Q: How does a small protein grip a site made largely of exposed strands, where backbone hydrogen-bonding groups and greasy patches lie among charged side chains? The target comes from a bacterial fusion of alkaline phosphatase and a chaperone DnaJ domain-containing protein, and the design is an 88-residue minibinder.

Target sequence: MLPLLFTPVTKGSGGSGGSGGSGRDLRAELPLTLEEAFHGGERVVEVAGRRVSVRIPPGVREGSVIRVPGMGGQGNPPGDLLLVVRLLPH

Starting binder: DLYYNSNYRYIVNFLSEDEDDVERVAAELDAYDGVKVRRYFDEDDGIYELNITLRGSELSPDEVRRIIERKAPKGGEIFIIRIFDKAQ

Co-folded model of the target and the binder:
């Protein structure tokens, strides 16, 4: 029986991160105003001292996923960071 | 005041195989202002995941880590993610 309060997800990879294994994908909410979502823009993300600039395409919607390759958990290969757009109400 | 608004956001991911630990952490964090918790379970790996967004938050990422360490004695993985606006 699935846990009542947890949303099921599928990572797609055959293994979890561990010593010497593939890195985990990570998720982070990306809050945007409606104006920011309409125009798009850029953000800098930082994980474990690594920084990258990420383009936000114009017209992203609530729940749009922006994948940032290699910015997830450590591993070989490293996982990805998934930015999940959340539109701010005002 | 270090974690309210403007130029960046913190997200803390906590991953653990132990459902009871994860739920204890989530229940504690749900009570704090500016702390939003989303709960995921990876059916392929058997891993519970909390995504903890700090926006205008009473808690710093270090305080969140300390809560996790206290409430999740079996441990897990903790990742801290920062997001900034570019060219400020």
């Amino acid at each position: 029986m699935l846990p009542l309060l947890f949303t099921p997800v599928t990572k797609g990879s055959g293994g979890s991160g561990g010593s010497g294994g593939s890195g985990r994908d990570l998720r982070a909410e990306l809050p945007l105003t409606l104006e920011e979502a309409f125009h798009g823009g850029e953000r800098v993300v930082e994980v474990a001292g690594r920084r990258v600039s990420v383009r936000i395409p114009p017209g992203v919607r609530e729940g749009s996923v922006i994948r940032v390759p290699g910015m997830g958990g450590q591993g070989n290969p490293p996982g990805d960071l998934l930015l999940v757009v959340r539109l701010l109400p005002h | 005041d270090l974690y309210y608004n403007s130029n960046y956001r913190y997200i803390v991911n906590f991953l653990s195989e132990d459902e009871d630990d994860v739920e204890r952490v989530a229940a504690e964090l749900d009570a704090y202002d500016g702390v939003k918790v989303r709960r995921y379970f990876d059916e392929d790996d058997g891993i519970y995941e909390l995504n903890i967004t700090l926006r205008g938050s009473e808690l710093s990422p270090d305080e969140v880590r300390r809560i996790i360490e206290r409430k999740a004695p079996k441990g897990g993985e903790i990742f801290i993610i920062r997001i900034f606006d570019k060219a400020q």

A: It has to pair with the backbone and cover nonpolar surface without stranding charges away from water. All structures and binding effects here are computed, not measured. Each variant is compared with the baseline, the best design up to that point.

Q: What does the binder swap Lys86→Thr do?

A: Predicted affinity holds steady, so the baseline stays. This loop residue trades a salt bridge with target Glu42 for a hydrogen bond to target Arg43, apparently an even exchange.

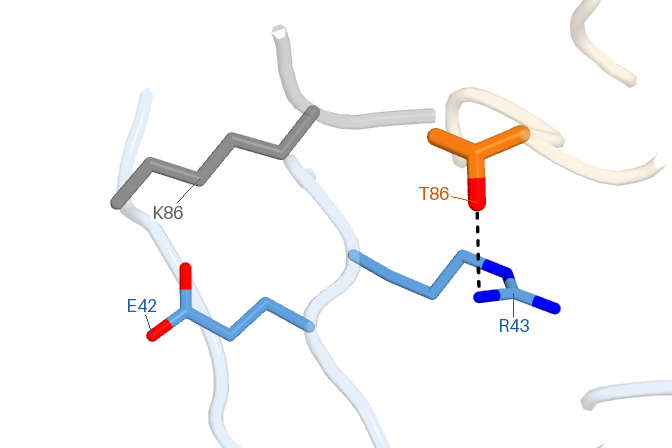
Lys86→Thr near target Glu42 and Arg43, with the old binder laid onto the new pose; close-ups show the old side chain gray, the new one orange and target residues blue. The close-ups each come from a single predicted structure, whose polar contacts are dashed; the text goes by what most predictions agree on, which may be fewer bonds.

Q: And Asn51→Val, in the binder's third strand?

A: Computed binding goes up, and this becomes the baseline. Asparagine only grazes target Arg27, whereas valine rests against both Arg27 and Ala28. Binder Glu49 also gains a hydrogen bond to the target's Arg27 backbone. A compact, nonpolar side chain that favors strands probably seats this region better.

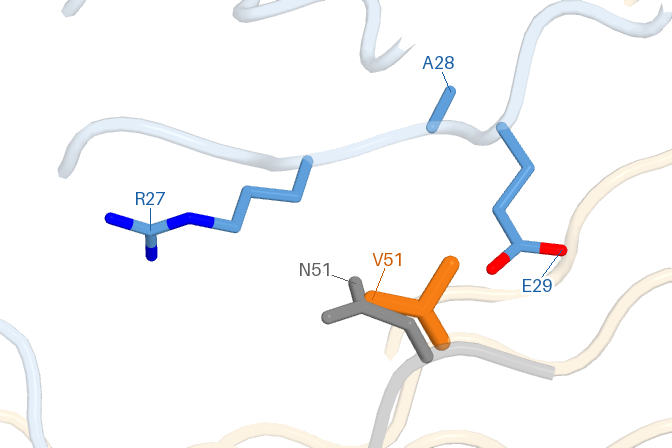
Asn51→Val beside target Arg27, Ala28 and Glu29.

Q: What about Ile11→Val in the first strand?

A: The variant is predicted to bind about as well, and is not kept. Valine still meets target Ala28, so isoleucine's extra carbon seems dispensable.

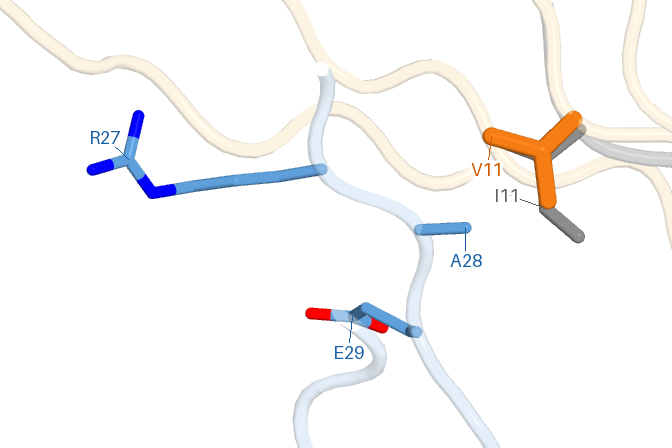
Ile11→Val with target Arg27, Ala28 and Glu29.

Q: How does Phe84→Glu fare in the fourth strand?

A: Predicted affinity is essentially unchanged, as is the baseline. Backbone pairing and packing with target Val44 survive. A salt bridge replaces the ring's contact with target Arg51, which may compensate.

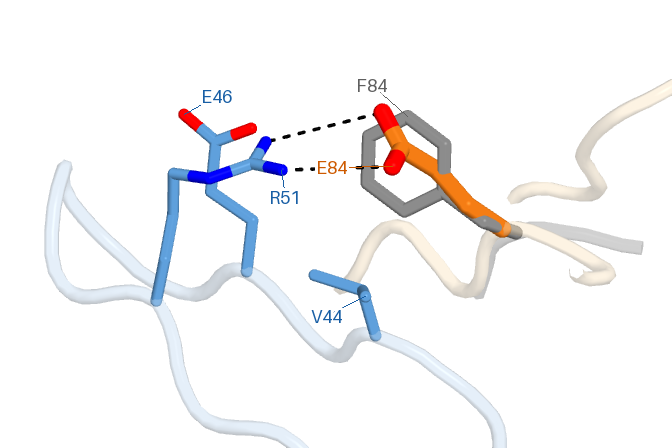
Phe84→Glu near target Val44, Glu46 and Arg51.

Q: What happens with Glu19→Ile and Val22→Thr together, in the first helix?

A: Computed binding stays level, and neither is kept. Binder Ile19 lies against target Leu2 and Pro3, where glutamate only brushed Pro3, and binder Thr22 retains valine's contact with target Phe6. The added nonpolar contact brings the pair no net gain.

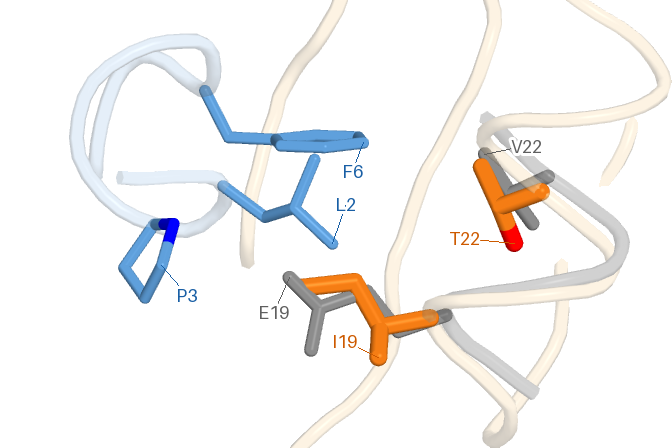
Glu19→Ile and Val22→Thr with target Leu2, Pro3 and Phe6.

Q: And Ile11→Arg?

A: This variant is predicted to bind far worse and is dropped. Arginine hydrogen-bonds to the backbone of target Glu29 but gives up the packing on target Ala28. Since valine is tolerated, this spot probably needs a compact nonpolar group.

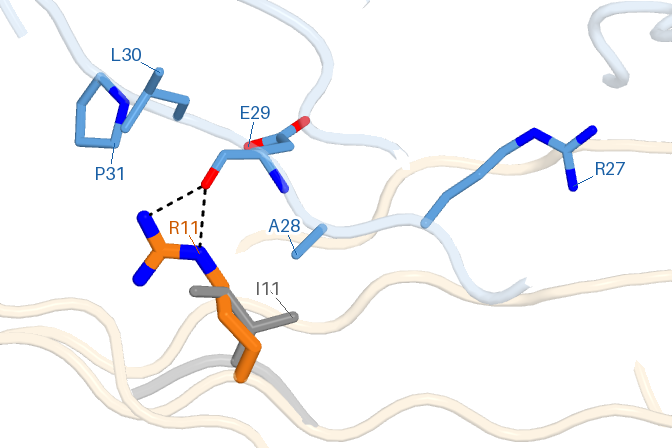
Ile11→Arg along target Arg27 through Pro31.

Q: What does Phe84→Tyr do?

A: Predicted affinity hardly moves, so phenylalanine stays. Tyrosine keeps the contacts with target Val44 and exchanges packing on target Arg51 for a hydrogen bond to target Glu46. All the residues seen here preserve the backbone pairing, which may matter more than the side chain.

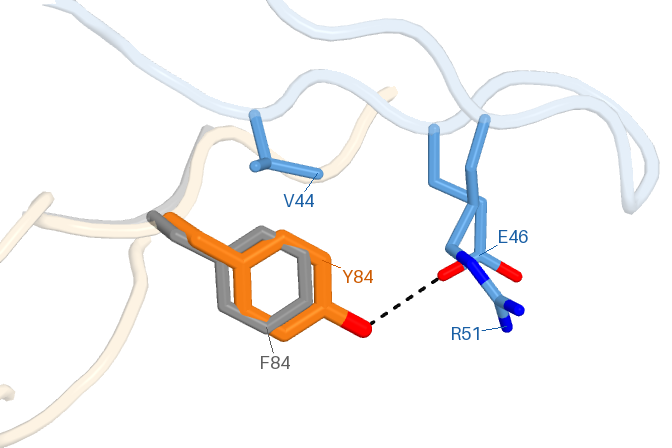
Phe84→Tyr near target Val44, Glu46 and Arg51.

Q: And Arg82→Lys, on the same strand?

A: Computed binding is about the same, and the baseline stands. Lysine retains backbone pairing and packing with target Glu46. It loses the salt bridge to that residue but also avoids the like charge of target Arg51, and these effects may cancel.

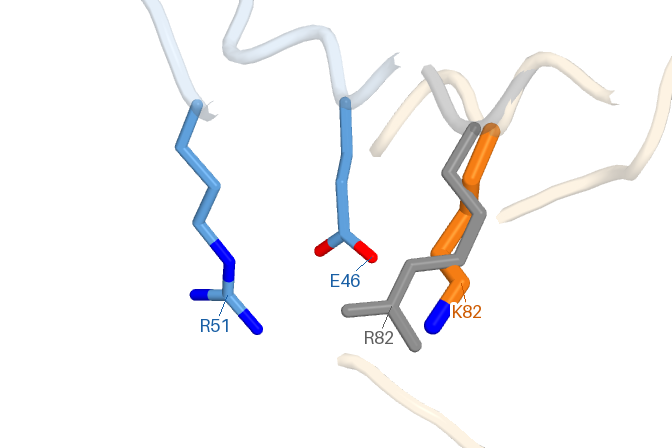
Arg82→Lys with target Glu46 and Arg51.

Q: What about Tyr8→Gly with Arg38→Lys?

A: The pair is predicted to bind no better or worse, and is set aside. Binder position 8, in the first strand, has no lasting target contact either way. In the second strand, Lys38 keeps the salt bridge to target Glu29, though not the packing. It escapes the like charge of target Arg86, but binder Lys36 now approaches that charge.

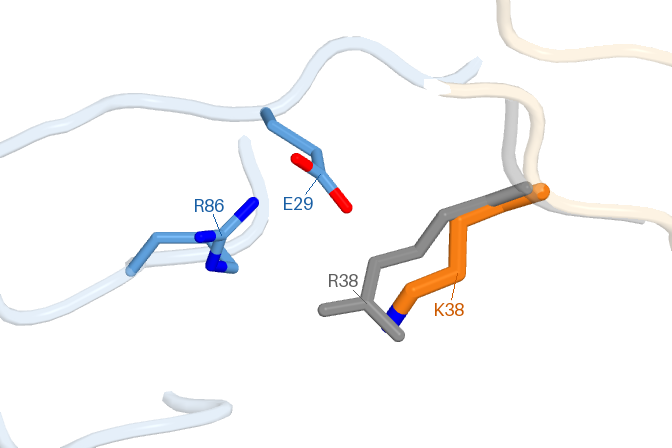
Arg38→Lys with target Glu29 and Arg86.

Q: What comes of Glu69→Arg in the second helix?

A: Predicted affinity stays put, and so does the baseline. Neither side chain makes steady contact with the target, which likely explains why reversing the charge matters so little.

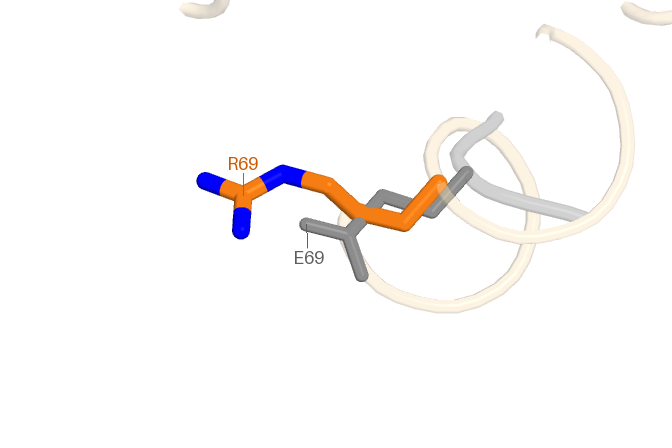
Glu69→Arg, with no target residue close enough to be drawn.

Q: And Tyr48→Arg in the third strand?

A: Computed binding shows no clear change, and the swap is not kept. Tyrosine's contact with target Phe6 disappears and the pose shifts, with binder Val22 and Arg39 also leaving Phe6. The contacts don't explain why this costs so little.

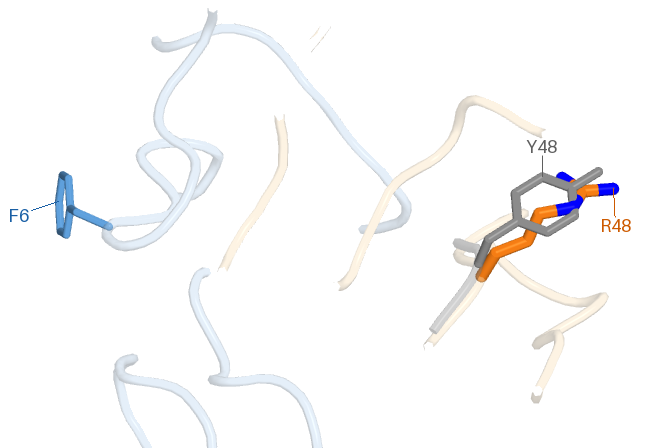
Tyr48→Arg beside target Phe6.

Q: How about Tyr40→Thr in the second strand?

A: Predicted affinity falls, so tyrosine stays. Both residues touch target Thr7 and Val9, but only tyrosine also reaches target Arg27 and hydrogen-bonds to target Arg86. Threonine is probably too short to span these parts of the site.

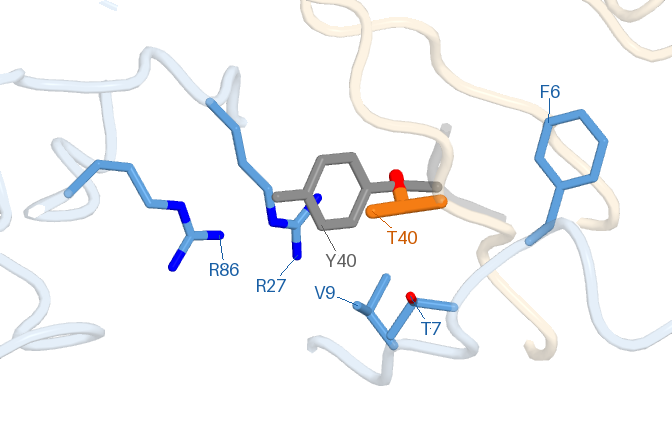
Tyr40→Thr among target Thr7, Val9, Arg27 and Arg86.

Q: What does Ile81→Glu do in the fourth strand?

A: It is predicted to bind better and joins Val51 in the baseline. Isoleucine touches target Ala28, Val47 and Leu81, while glutamate keeps only Val47, so the local contacts don't explain the gain. Changes elsewhere may contribute: binder Tyr40 hydrogen-bonds to target Glu29, binder Glu49 forms a salt bridge with target Lys11, and binder Glu77 leans on target Arg24.

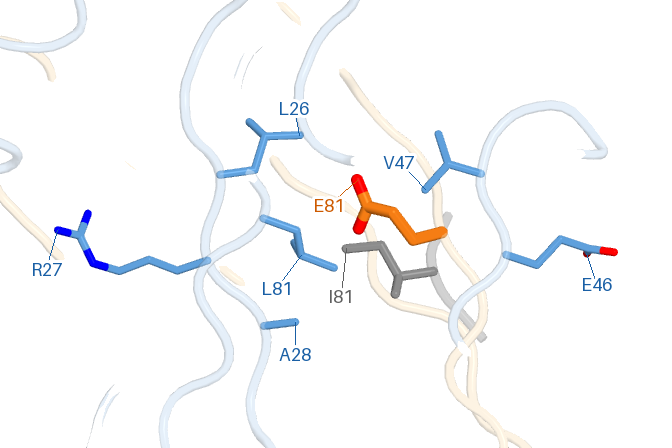
Ile81→Glu near target Ala28, Val47 and Leu81.

Q: And Glu43→Leu, in a binder loop?

A: Computed binding goes down, and the swap is dropped. Leucine preserves the contact with target Pro8 and the backbone pairing with target Val9, and adds target Thr10. However, binder Arg9 loses its packing on target Pro31, as does binder Arg38 on target Glu29. Those distant losses may outweigh the local addition.

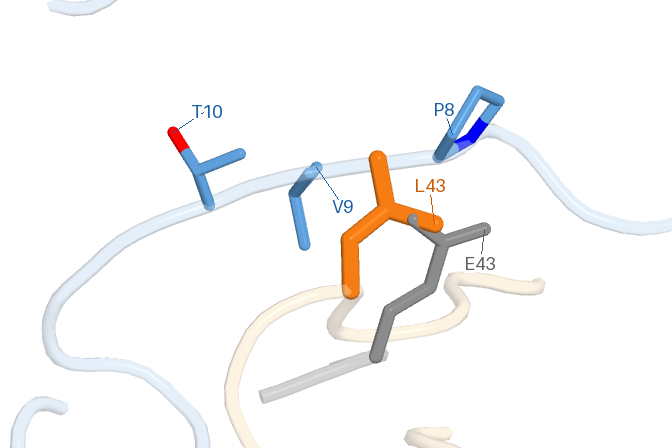
Glu43→Leu with target Pro8, Val9 and Thr10.

Q: What about Ile83→Arg in the fourth strand?

A: Predicted affinity falls sharply, so isoleucine stays. It lightly touches a mostly nonpolar patch that includes target Ala28, Leu30, Val45 and Leu83. With arginine, no reliable binding arrangement emerges. A long, charged side chain presumably fits poorly there, though no new contacts are available to confirm this.

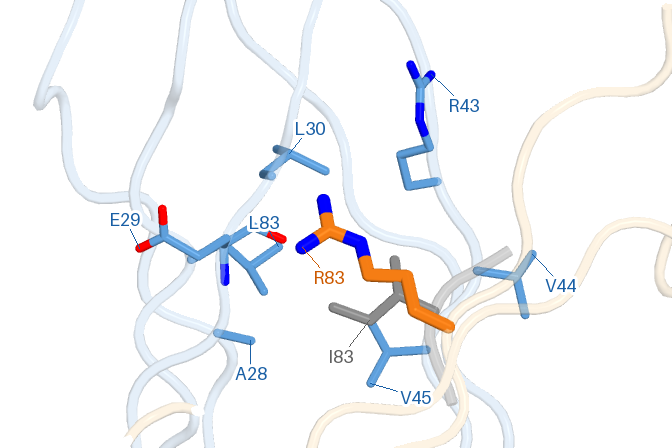
Ile83→Arg, with the variant laid onto the earlier design's pose, near target Ala28, Leu30, Val45 and Leu83.

Q: How do Glu19→Asp and Val51→Ile fare together?

A: The variant is predicted to bind much worse, and both are dropped. The shorter binder Asp19 loses target Pro3, while binder Ile51 keeps target Arg27 but loses Ala28, and the pose shifts. Extra bulk at 51 might displace the binder, but neither swap can be blamed alone.

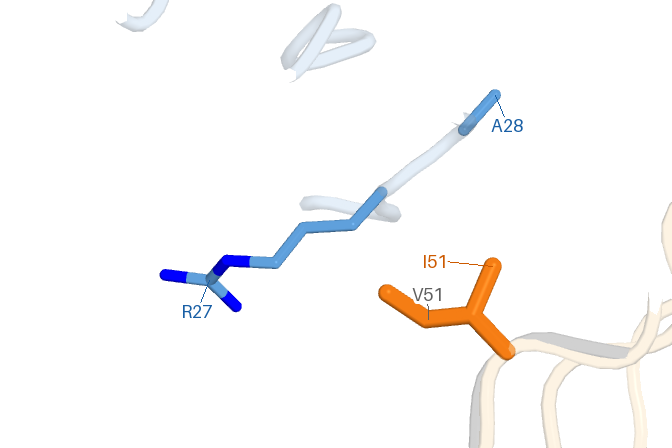
Val51→Ile beside target Arg27 and Ala28, with the old binder laid onto the new pose.

Q: And Arg82→Ile?

A: Computed binding goes down steeply, and arginine stays. Isoleucine only skims target Glu46, losing the backbone pairing, close packing and salt bridge. Lysine does without that salt bridge at no clear cost, so the pairing and packing are the likelier essentials.

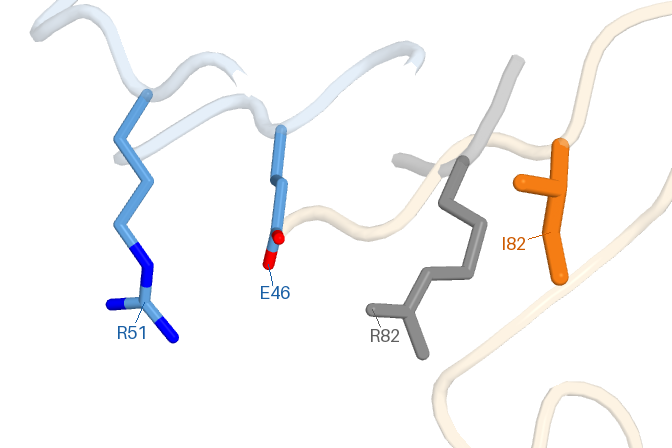
Arg82→Ile with target Glu46 and Arg51.

Q: What happens with Glu81→Tyr?

A: Predicted affinity falls a long way, so glutamate remains. Tyrosine adds target Leu26 and Leu81 to the contact with Val47. Yet binder Glu77 and Phe79 lose their packing on target Arg24, and binder Glu49 loses its salt bridge to target Lys11. The ring may disturb how the binder sits. As with isoleucine here, more nonpolar contact does not mean better predicted binding.

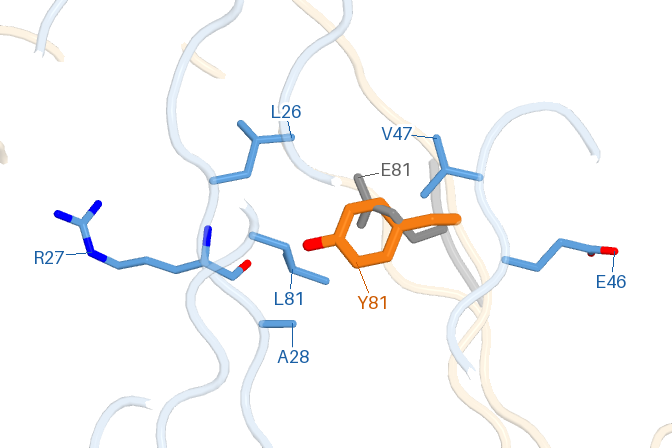
Glu81→Tyr near target Leu26, Val47 and Leu81.

Q: And Tyr4→Gly with Arg9→Tyr?

A: Computed binding goes up, and both swaps enter the baseline. Binder position 4, in a loop, has no persistent target contact before or after. In the first strand, Tyr9 keeps arginine's packing on target Pro31 and adds a hydrogen bond to the target's Glu29 backbone. Binder Arg55 also settles on Pro31. Aromatic rings often sit well against proline, making Tyr9 a plausible contributor, but no variant separates the two swaps.

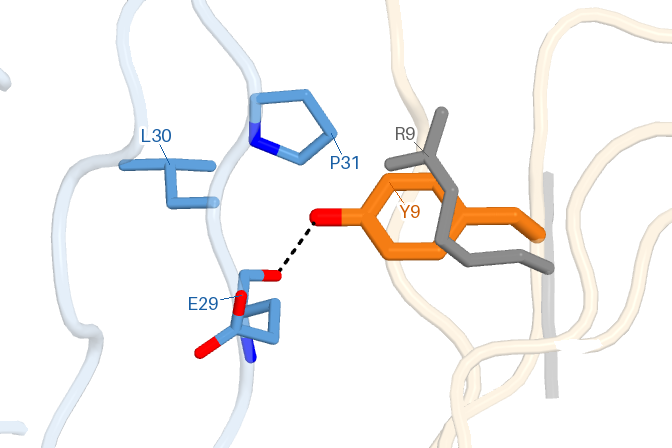
Arg9→Tyr with target Glu29, Leu30 and Pro31.

Q: Which design is best overall?

A: The one carrying Tyr4→Gly, Arg9→Tyr, Asn51→Val and Ile81→Glu. It is predicted to bind far better than the start, with a confidently modelled interface.

Final binder: DLYGNSNYYYIVNFLSEDEDDVERVAAELDAYDGVKVRRYFDEDDGIYELVITLRGSELSPDEVRRIIERKAPKGGEIFIERIFDKAQ

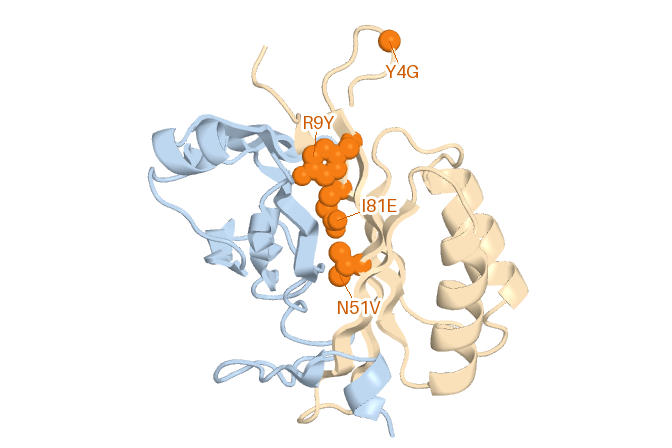
The whole final complex, with the target pale blue, the binder pale orange and side chains that differ from the start as orange spheres.

Q: So what does this target want from a binder?

A: The predictions favor backbone pairing on both flanks: binder Arg39 and Phe41 along target Thr7 and Val9, and binder Arg82 and Phe84 along target Glu46 and Val44. Between them, near target Arg27 and Ala28, they favor compact nonpolar residues, with isoleucine or valine at binder position 11 and valine at 51.

Elsewhere on the binder, they favor tyrosine's reach at 40, glutamate at 43 and 81, a long, flexible arginine or lysine at 82, and isoleucine at 83. Tyrosine at 9 is supported only together with glycine at 4. Positions 48, 69, 84 and 86 tolerate the changes tried.

The predictions argue against arginine at 11 or 83, threonine at 40, leucine at 43, tyrosine at 81, isoleucine at 82, and Asp19 combined with Ile51. An added contact seems worthwhile only when the rest of the interface stays well seated.